# Fitting a nanobody to a charged helical surface

How does a binder hold a helical surface where greasy side chains lie among charged ones? Covering the nonpolar part releases water, but any charge buried along the way needs a partner. That is the problem posed by our target, a protein annotated as a predicted transcriptional regulator, of which this sequence may be one domain.

The target sequence: MSSRKIKNVDLFNDALISERRKQTILTSALLENLANIIIARALCVKESVELLRQESDKIQNQINQ

Our starting binder, a nanobody of 119 residues: QVKLQESGGGLVQPGGSLRLSCASSVPLDSSIVLGWYRQAPGKQRELVAGIFPSGRTIYADSVKGRFTISRDDAKNTVFLQMNSLTTEDTAVYYCNALIIRGYSGDDYWGQGTQVTVSS

This is the structural model for those sequences.
Amino acid sequence: MSSRKIKNVDLFNDALISERRKQTILTSALLENLANIIIARALCVKESVELLRQESDKIQNQINQ
Amino acid sequence: QVKLQESGGGLVQPGGSLRLSCASSVPLDSSIVLGWYRQAPGKQRELVAGIFPSGRTIYADSVKGRFTISRDDAKNTVFLQMNSLTTEDTAVYYCNALIIRGYSGDDYWGQGTQVTVSS
């Protein structure tokens, strides 16, 4: 395999790893923010469940954007 | 737009310590996740440590217990304290800022600082 073909495959894989890394970090940050909201507002179980479901709906709304 | 400048790299013997700094041109706020990455010759860039706005930290298994990431938002600076260094830690170390924008984000990278661990 030529050096250019190997480099192009490596660049493509690096882009996929970078996007996966970014999405992983963004997801973790979202979960931390939700946990902080639950604590800061002293949400009960029912309120916490509603918050989580609202956030899930917001994420699903990104599918077509 | 966002500029990151690393400093503190250099040559150190095995078992030694270094402290890396990364200065940000913009205020560090609740929308920014900061991290240190490293790339050794012939290897892919890998996460070393990250710190979230909440103060929660994450570490690669290979550095856990030896490295400590911290942020000083008043100084717009993130740090990496590296203890008990080995030759396997030799790499260029990069600072990263991921600015959260809703459900997406923008990455910014520093130019890197060389860390060389050699006897």
């Amino acid at each position: 395999m030529s050096s250019r073909k190997i480099k192009n495959v490596d660049l493509f894989n690096d882009a996929l790893i970078s996007e996966r890394r970014k999405q992983t970090i963004l997801t973790s940050a979202l979960l931390e923010n939700l946990a902080n909201i639950i604590i800061a507002r002293a949400l009960c179980v029912k309120e916490s469940v509603e918050l989580l479901r609202q956030e899930s709906d917001k994420i699903q709304n990104q599918i077509n954007q | 737009q966002v500029k990151l400048q690393e400093s503190g790299g250099g040559l150190v013997q095995p078992g030694g310590s270094l402290r890396l700094s990364c200065a940000s041109s913009v205020p560090l706020d609740s929308s920014i996740v900061l991290g240190w990455y490293r790339q050794a010759p012939g290897k892919q860039r890998e996460l070393v440590a990250g710190i979230f706005p909440s103060g929660r930290t994450i570490y690669a298994d290979s550095v856990k217990g030896r490295f400590t990431i911290s942020r000083d938002d008043a100084k717009n600076t993130v740090f990496l304290q590296m203890n008990s260094l080995t030759t396997e830690d030799t790499a260029v170390y990069y600072c990263n800022a991921l600015i959260i924008r809703g459900y997406s984000g923008d990455d910014y990278w520093g130019q890197g600082t060389q860390v060389t661990v050699s006897s």

Numbering runs sequentially along each chain and follows no antibody scheme. Every structure and verdict here comes from computation, with nothing measured at the bench.

Let us get our bearings. The target's nonpolar I25, L26, A29 and L30 lie between its positive R21 and K22 and its negative E32. A second helical stretch offers E55, K58, I59 and Q62. The nanobody meets this surface mainly with two loops, CDR2 and CDR3. A script picks the replacements, and each mutant is built on the best design so far and compared with it.

## The nonpolar patch and its charged borders

We begin with R56T and L98Q. The binder's R56, in CDR2, lies against target E32 and forms a salt bridge with it, while its L98, in CDR3, rests on target K22, I25 and L26. Predicted binding, given this pair, drops. The mutant has no reliable placement on the target, so we cannot read new contacts. Threonine lacks the charge and glutamine brings a polar group to a greasy spot, and either could be responsible.

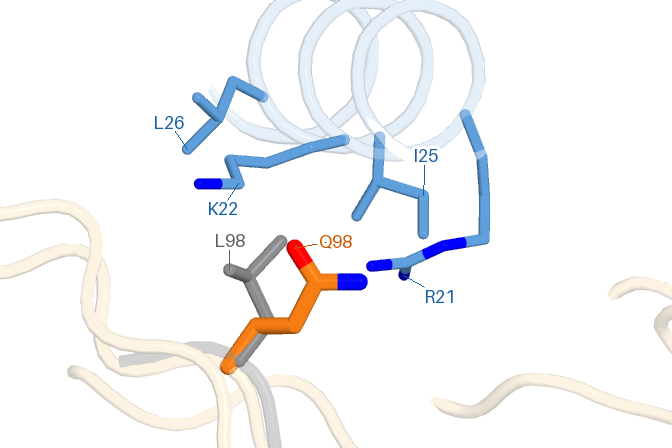
L98Q near target R21, K22, I25 and L26, with the mutant laid onto the earlier pose, the old side chain gray, the new one orange and target residues blue. These views use one predicted model apiece and draw its polar contacts as dashes; the text counts only contacts that most of the models share.

Next come F52I and N96V. The binder's F52, in CDR2, covers target S28 and A29, and its N96, in CDR3, only grazes target R21. The effect on the modelled hold is a large loosening, with no trustworthy pose. Small target side chains leave room for a flat ring, which branched isoleucine may imitate poorly, though N96V could share the blame.

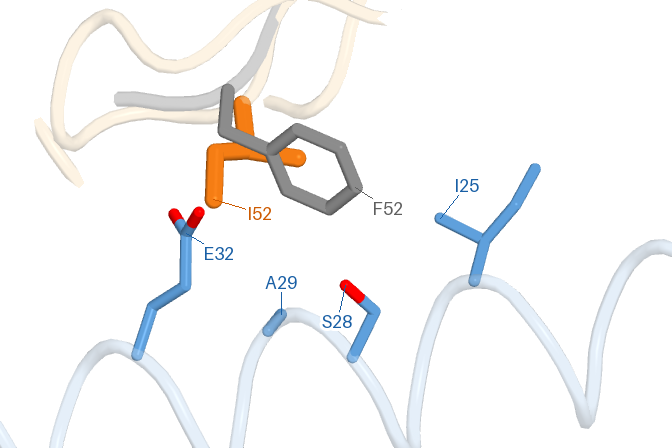
F52I, laid onto the earlier pose, near target I25, S28, A29 and E32.

Now take Y103F with D107S, both in CDR3. The binder's Y103 nestles against target L30, K58, I59 and Q62 and hydrogen bonds to E55, while its D107 pairs with target R21. The computed verdict is reduced binding, and the arrangement of the complex is uncertain. Removing both a hydroxyl and a negative charge plausibly costs polar links at two separate places.

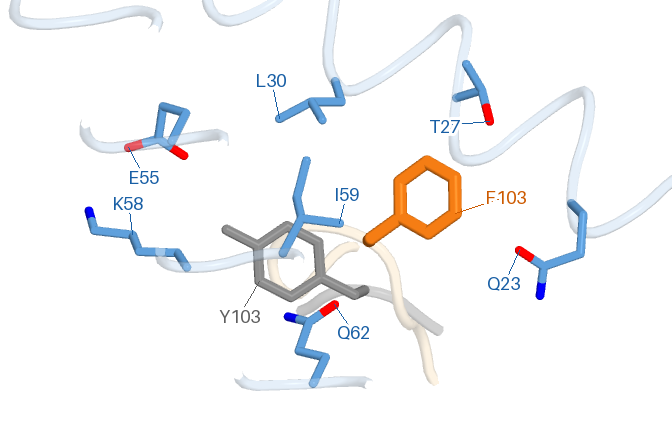
Y103F among target L30, E55, K58, I59 and Q62.

D107P changes only the binder's partner for target R21. Binding is predicted to fall, again without a dependable pose. This time we can assign the loss to one position, although proline both removes the charge and constrains the backbone, and either may matter.

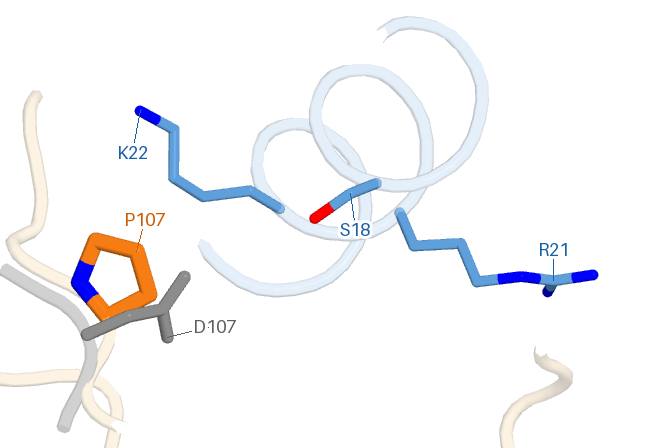
D107P beside target S18, R21 and K22.

F52N and D107Q replace the binder's ring over target S28 and A29 and its salt bridge to R21. The expected hold is far looser, and the mutant finds no convincing position. Asparagine offers little nonpolar surface and glutamine has no charge, so two attractions probably weaken together.

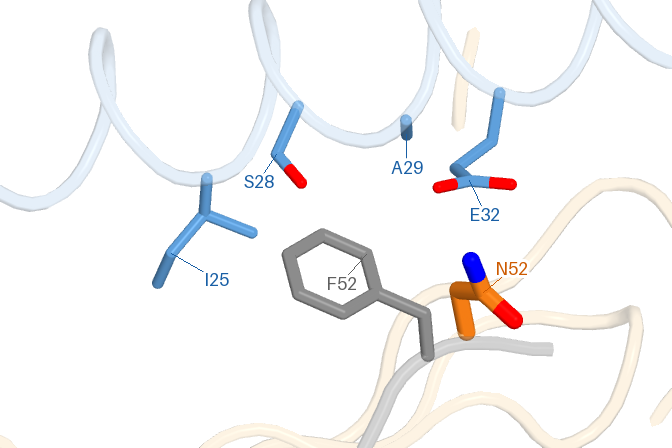
F52N near target I25, S28, A29 and E32.

Consider S54I with Y103R. The binder's S54, in CDR2, hydrogen bonds to target E32, and its Y103 spans the two helical stretches. The prediction is reduced binding, with the pose unresolved. Arginine might pair with target E55, but it would also bring positive charge near K58 and give up the ring. This pair alone cannot tell us which replacement hurts.

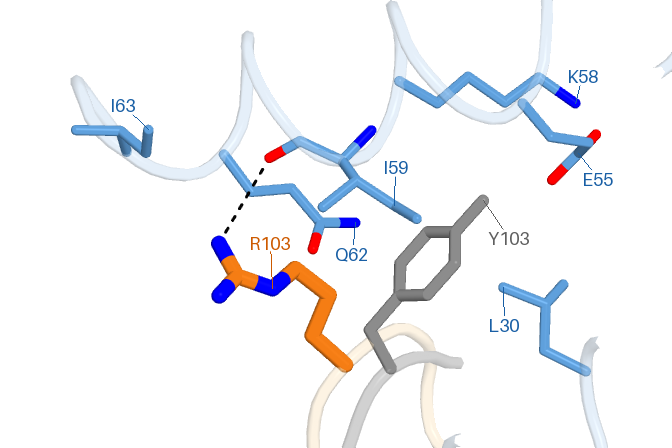
Y103R near target L30, E55, K58, I59 and Q62.

What about Y103F with D107P? The binder's original side chains here bond to target E55 and R21, respectively. Computed binding drops steeply, and no pose is credible. The loss is larger than with D107P alone, which suggests that the tyrosine hydroxyl contributes something of its own, at least beside that proline.

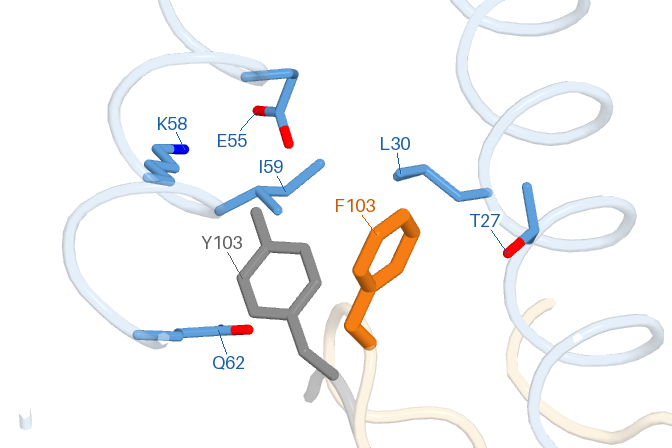
Y103F near target T27, L30, E55, K58, I59 and Q62.

## Around target E32 and the neighboring loops

Here is S54I by itself, replacing the binder serine that hydrogen bonds to target E32. The modelled hold is neither tighter nor looser. The isoleucine leans on target N36, and binder Y103 adds packing against E55. So the serine's bond appears dispensable, and Y103R becomes the likelier culprit in the earlier pair.

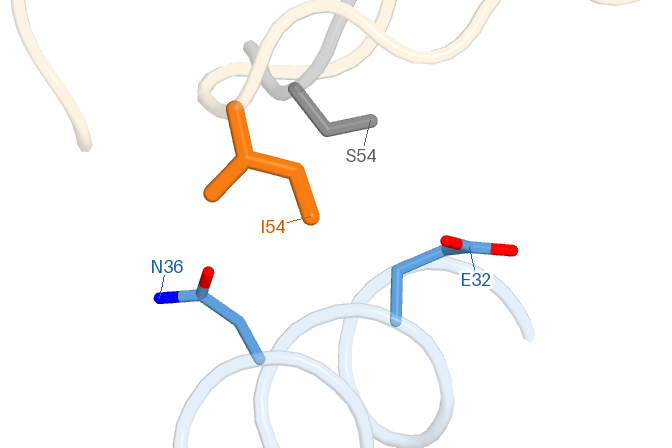
S54I beside target E32 and N36.

R56K and Y103R alter the binder's salt bridge to target E32 and its ring against L30 and I59. The predicted verdict is weaker binding, without a reliable pose. Lysine keeps the positive charge, so suspicion again falls on losing the tyrosine, though lysine may also fit E32 less well than arginine.

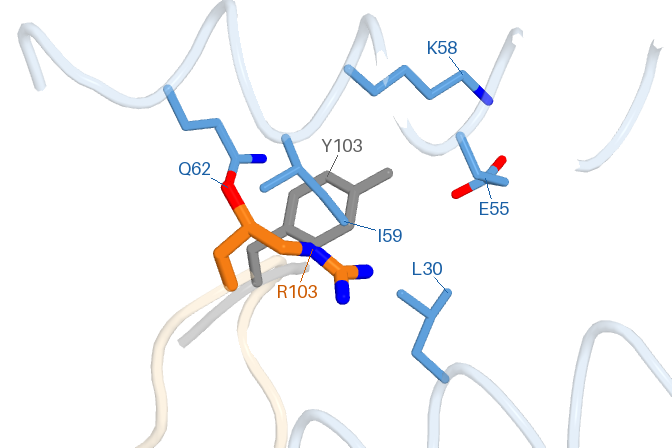
Y103R with target L30, E55, K58, I59 and Q62.

Within CDR2, F52N and S54K replace the binder's cover for target S28 and A29 and its hydrogen bond to E32. Expected binding falls a long way, and the placement is uncertain. A lysine near E32 could be attractive, but it does not rescue this mutant. Every mutant lacking F52 suffers a large predicted loss, which implicates the ring even though it is never changed alone.

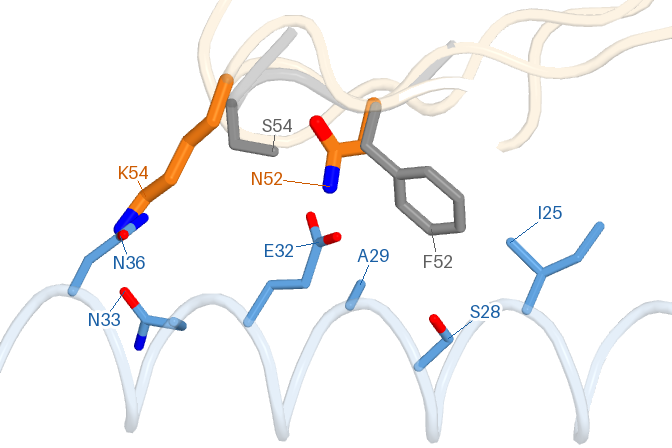
F52N and S54K, laid onto the earlier pose, near target S28, A29, E32 and N36.

L28I takes us to the binder's CDR1, where the leucine has no lasting contact with the target. The computed hold is about the same. Isoleucine makes no regular contact either, and exchanging similar side chains away from the interface probably disturbs little.

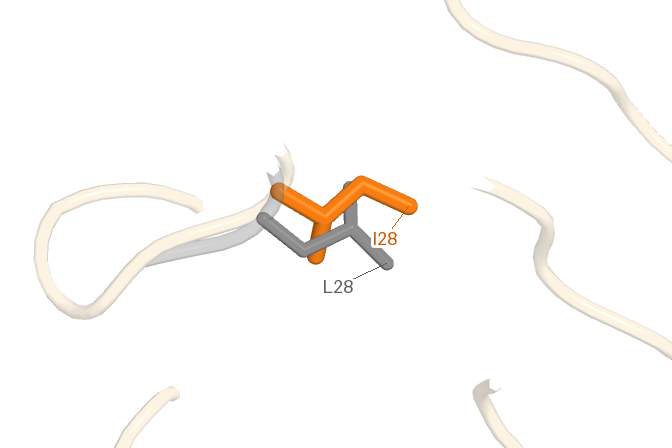
L28I, with no target residue close enough to be drawn.

## The R21 and K22 side and the supporting positions

Now we try N96Q and L98A. The binder's N96 brushes target R21, and its L98 lies across K22, I25 and L26. The model's verdict is reduced binding, with no secure pose. Alanine is too short to fill the leucine's space, a plausible cause, but we have not separated it from N96Q.

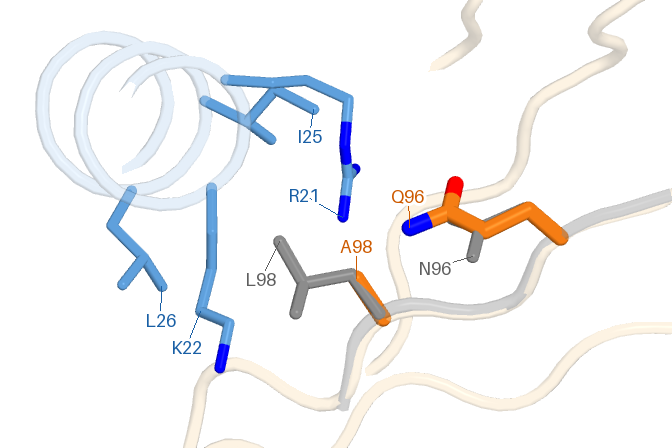
L98A and N96Q, laid onto the earlier pose, near target R21, K22, I25 and L26.

S54A with N96Q changes the binder's hydrogen bond to target E32 and its light touch on R21. Predicted binding stays level. The alanine just reaches target N36, the glutamine skims R21 and I25, and binder Y103 again packs against E55. Since N96Q is tolerated here, L98A probably explains the preceding loss. The starting design is still the best design so far.

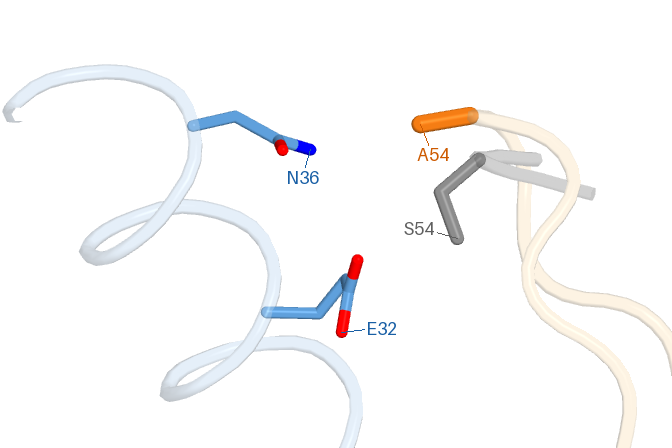
S54A beside target E32 and N36.

Next are S54G and D107E, at the binder's links to target E32 and R21. The modelled hold is tighter, and we carry both replacements forward. Glycine makes only slight contact with target N36, while glutamate keeps the salt bridge to R21. Binder Y103 gains packing on E55, but it also does that in mutants that stay level. The longer acid may reach R21 more comfortably, or glycine may relax CDR2; we cannot divide the credit.

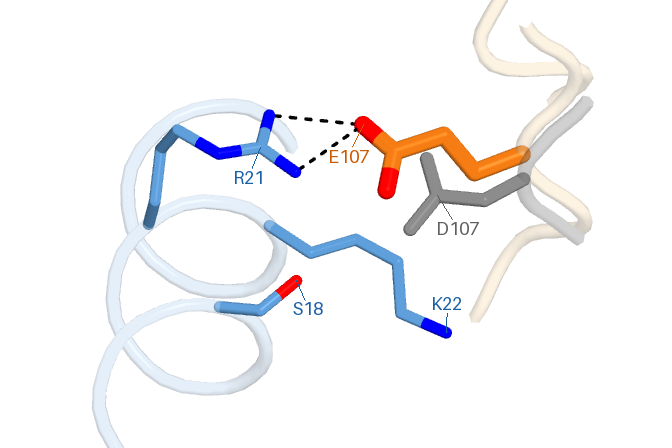
D107E near target S18, R21 and K22.

On this new background, D29N changes a binder CDR1 residue that has no consistent target partner. The computed verdict is essentially unchanged binding. Asparagine finds no partner either, so this charge seems to matter little, and we keep the aspartate.

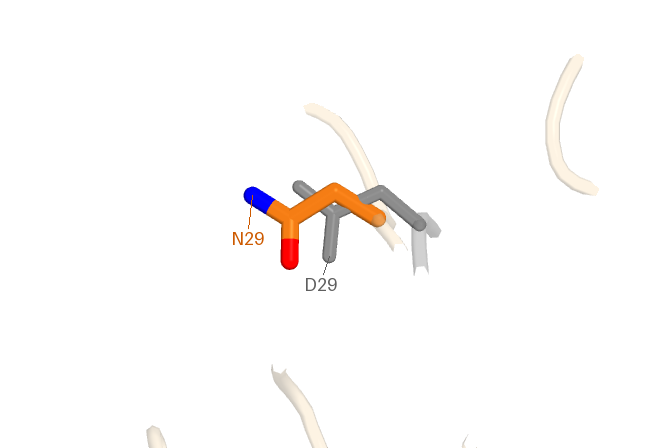
D29N, with no target residue near enough to be shown.

S104D changes a serine in the binder's CDR3 that only grazes target L26. Predicted binding rises, and this mutant becomes the best design so far. The aspartate forms a salt bridge with target K22, although it also approaches the negative E19. The attraction apparently outweighs the repulsion, and with a single replacement we know where the gain originates.

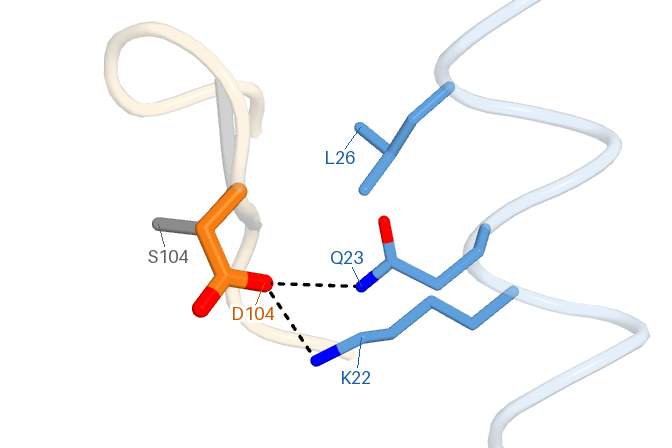
S104D beside target K22, Q23 and L26.

Now pair L28I in the binder's CDR1 with I58F in its CDR2. Neither original residue touches the target consistently. The expected hold tightens, and both replacements stay. Neither new side chain makes a steady contact, so the contacts do not explain the gain. L28I alone is neutral on the starting design, which hints at I58F, but that replacement is never tested by itself.

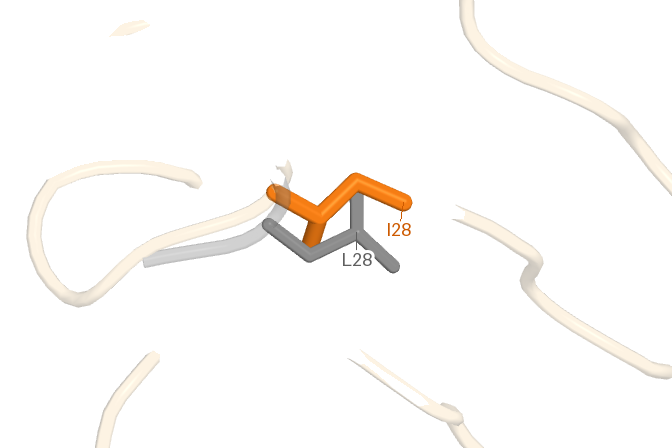
L28I, without any target residue in drawing range.

D29N returns with I99V, in the binder's CDR3, and neither position has a regular target contact. The predicted verdict is little change in binding. The new residues also stay clear of the target, which probably explains why such mild changes are tolerated. Neither is kept.

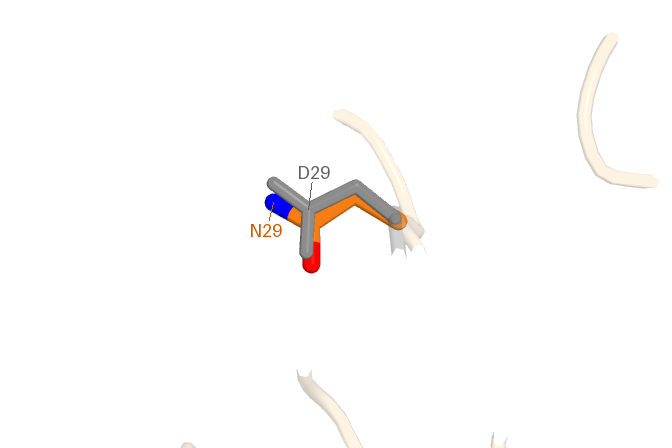
D29N, with no target residue close enough to appear.

Take L98F with E107D. The binder's L98 sits on target K22, I25 and L26, while its E107 bridges to R21 and now also lies against K22. Modelled binding drops. Phenylalanine touches the same residues as leucine, and aspartate keeps the R21 bridge but not the packing on K22. Elsewhere, binder I100 gains contact with target L26, but Y103 loses L30, and D104 leaves both its K22 partner and the repulsive E19. The bulkier ring, the shorter acid or both may shift CDR3 out of its better fit.

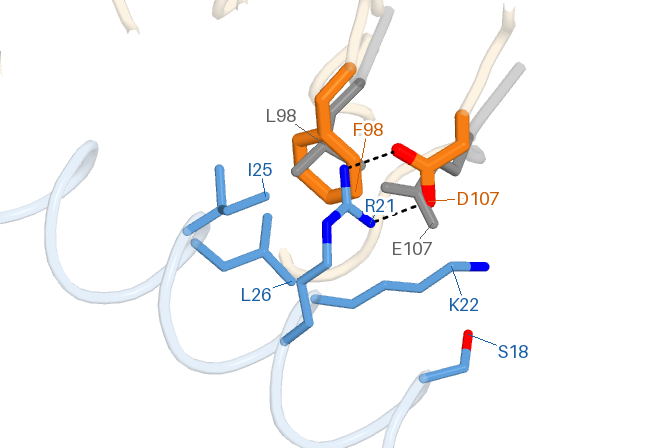
L98F and E107D near target S18, R21, K22, I25 and L26.

## The whole interface

The best design overall carries L28I, S54G, I58F, S104D and D107E. It is predicted to bind far better than the start, and its interface is modelled with confidence.

Its sequence: QVKLQESGGGLVQPGGSLRLSCASSVPIDSSIVLGWYRQAPGKQRELVAGIFPGGRTFYADSVKGRFTISRDDAKNTVFLQMNSLTTEDTAVYYCNALIIRGYDGDEYWGQGTQVTVSS

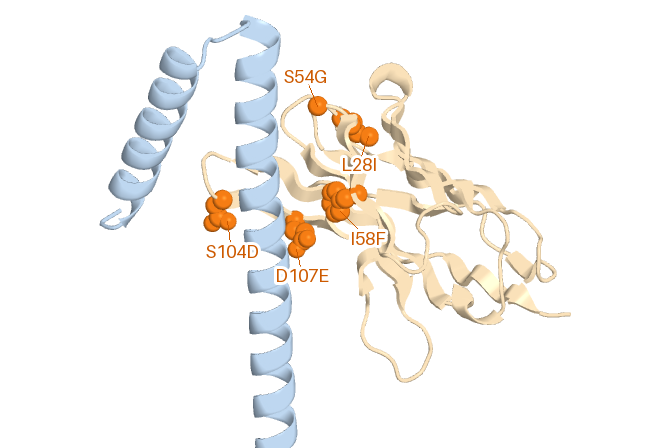
The whole final complex, with the target pale blue, the binder pale orange and side chains that differ from the start as orange spheres.

So what does this target want? The predictions favor well-fitted nonpolar cover in the middle: the binder's F52 ring over target S28, A29 and E32, and its L98 on K22, I25 and L26. They favor tyrosine at binder position 103, where the ring meets target L30 and the second helical stretch while the hydroxyl bonds to E55. Much of this evidence comes from paired replacements.

Around that center, they favor complementary charges. The binder's E107 meets target R21, its D104 pairs with K22 and hydrogen bonds to Q23, and its R56 meets E32. Binder V33 on target I25, Y37 and W109 at R21, and the G105 backbone at K22 complete the modelled interface, though none is varied here. Binder position 54 accepts several side chains, and conservative changes at 28, 29 and 99 appear tolerated.

The predictions argue against giving up the rings at binder positions 52 and 103, losing the acid at 107, or making 98 small or polar. Extra bulk at 98 is suspect too, since a side chain can keep its own contacts while its neighbors in the loop lose theirs.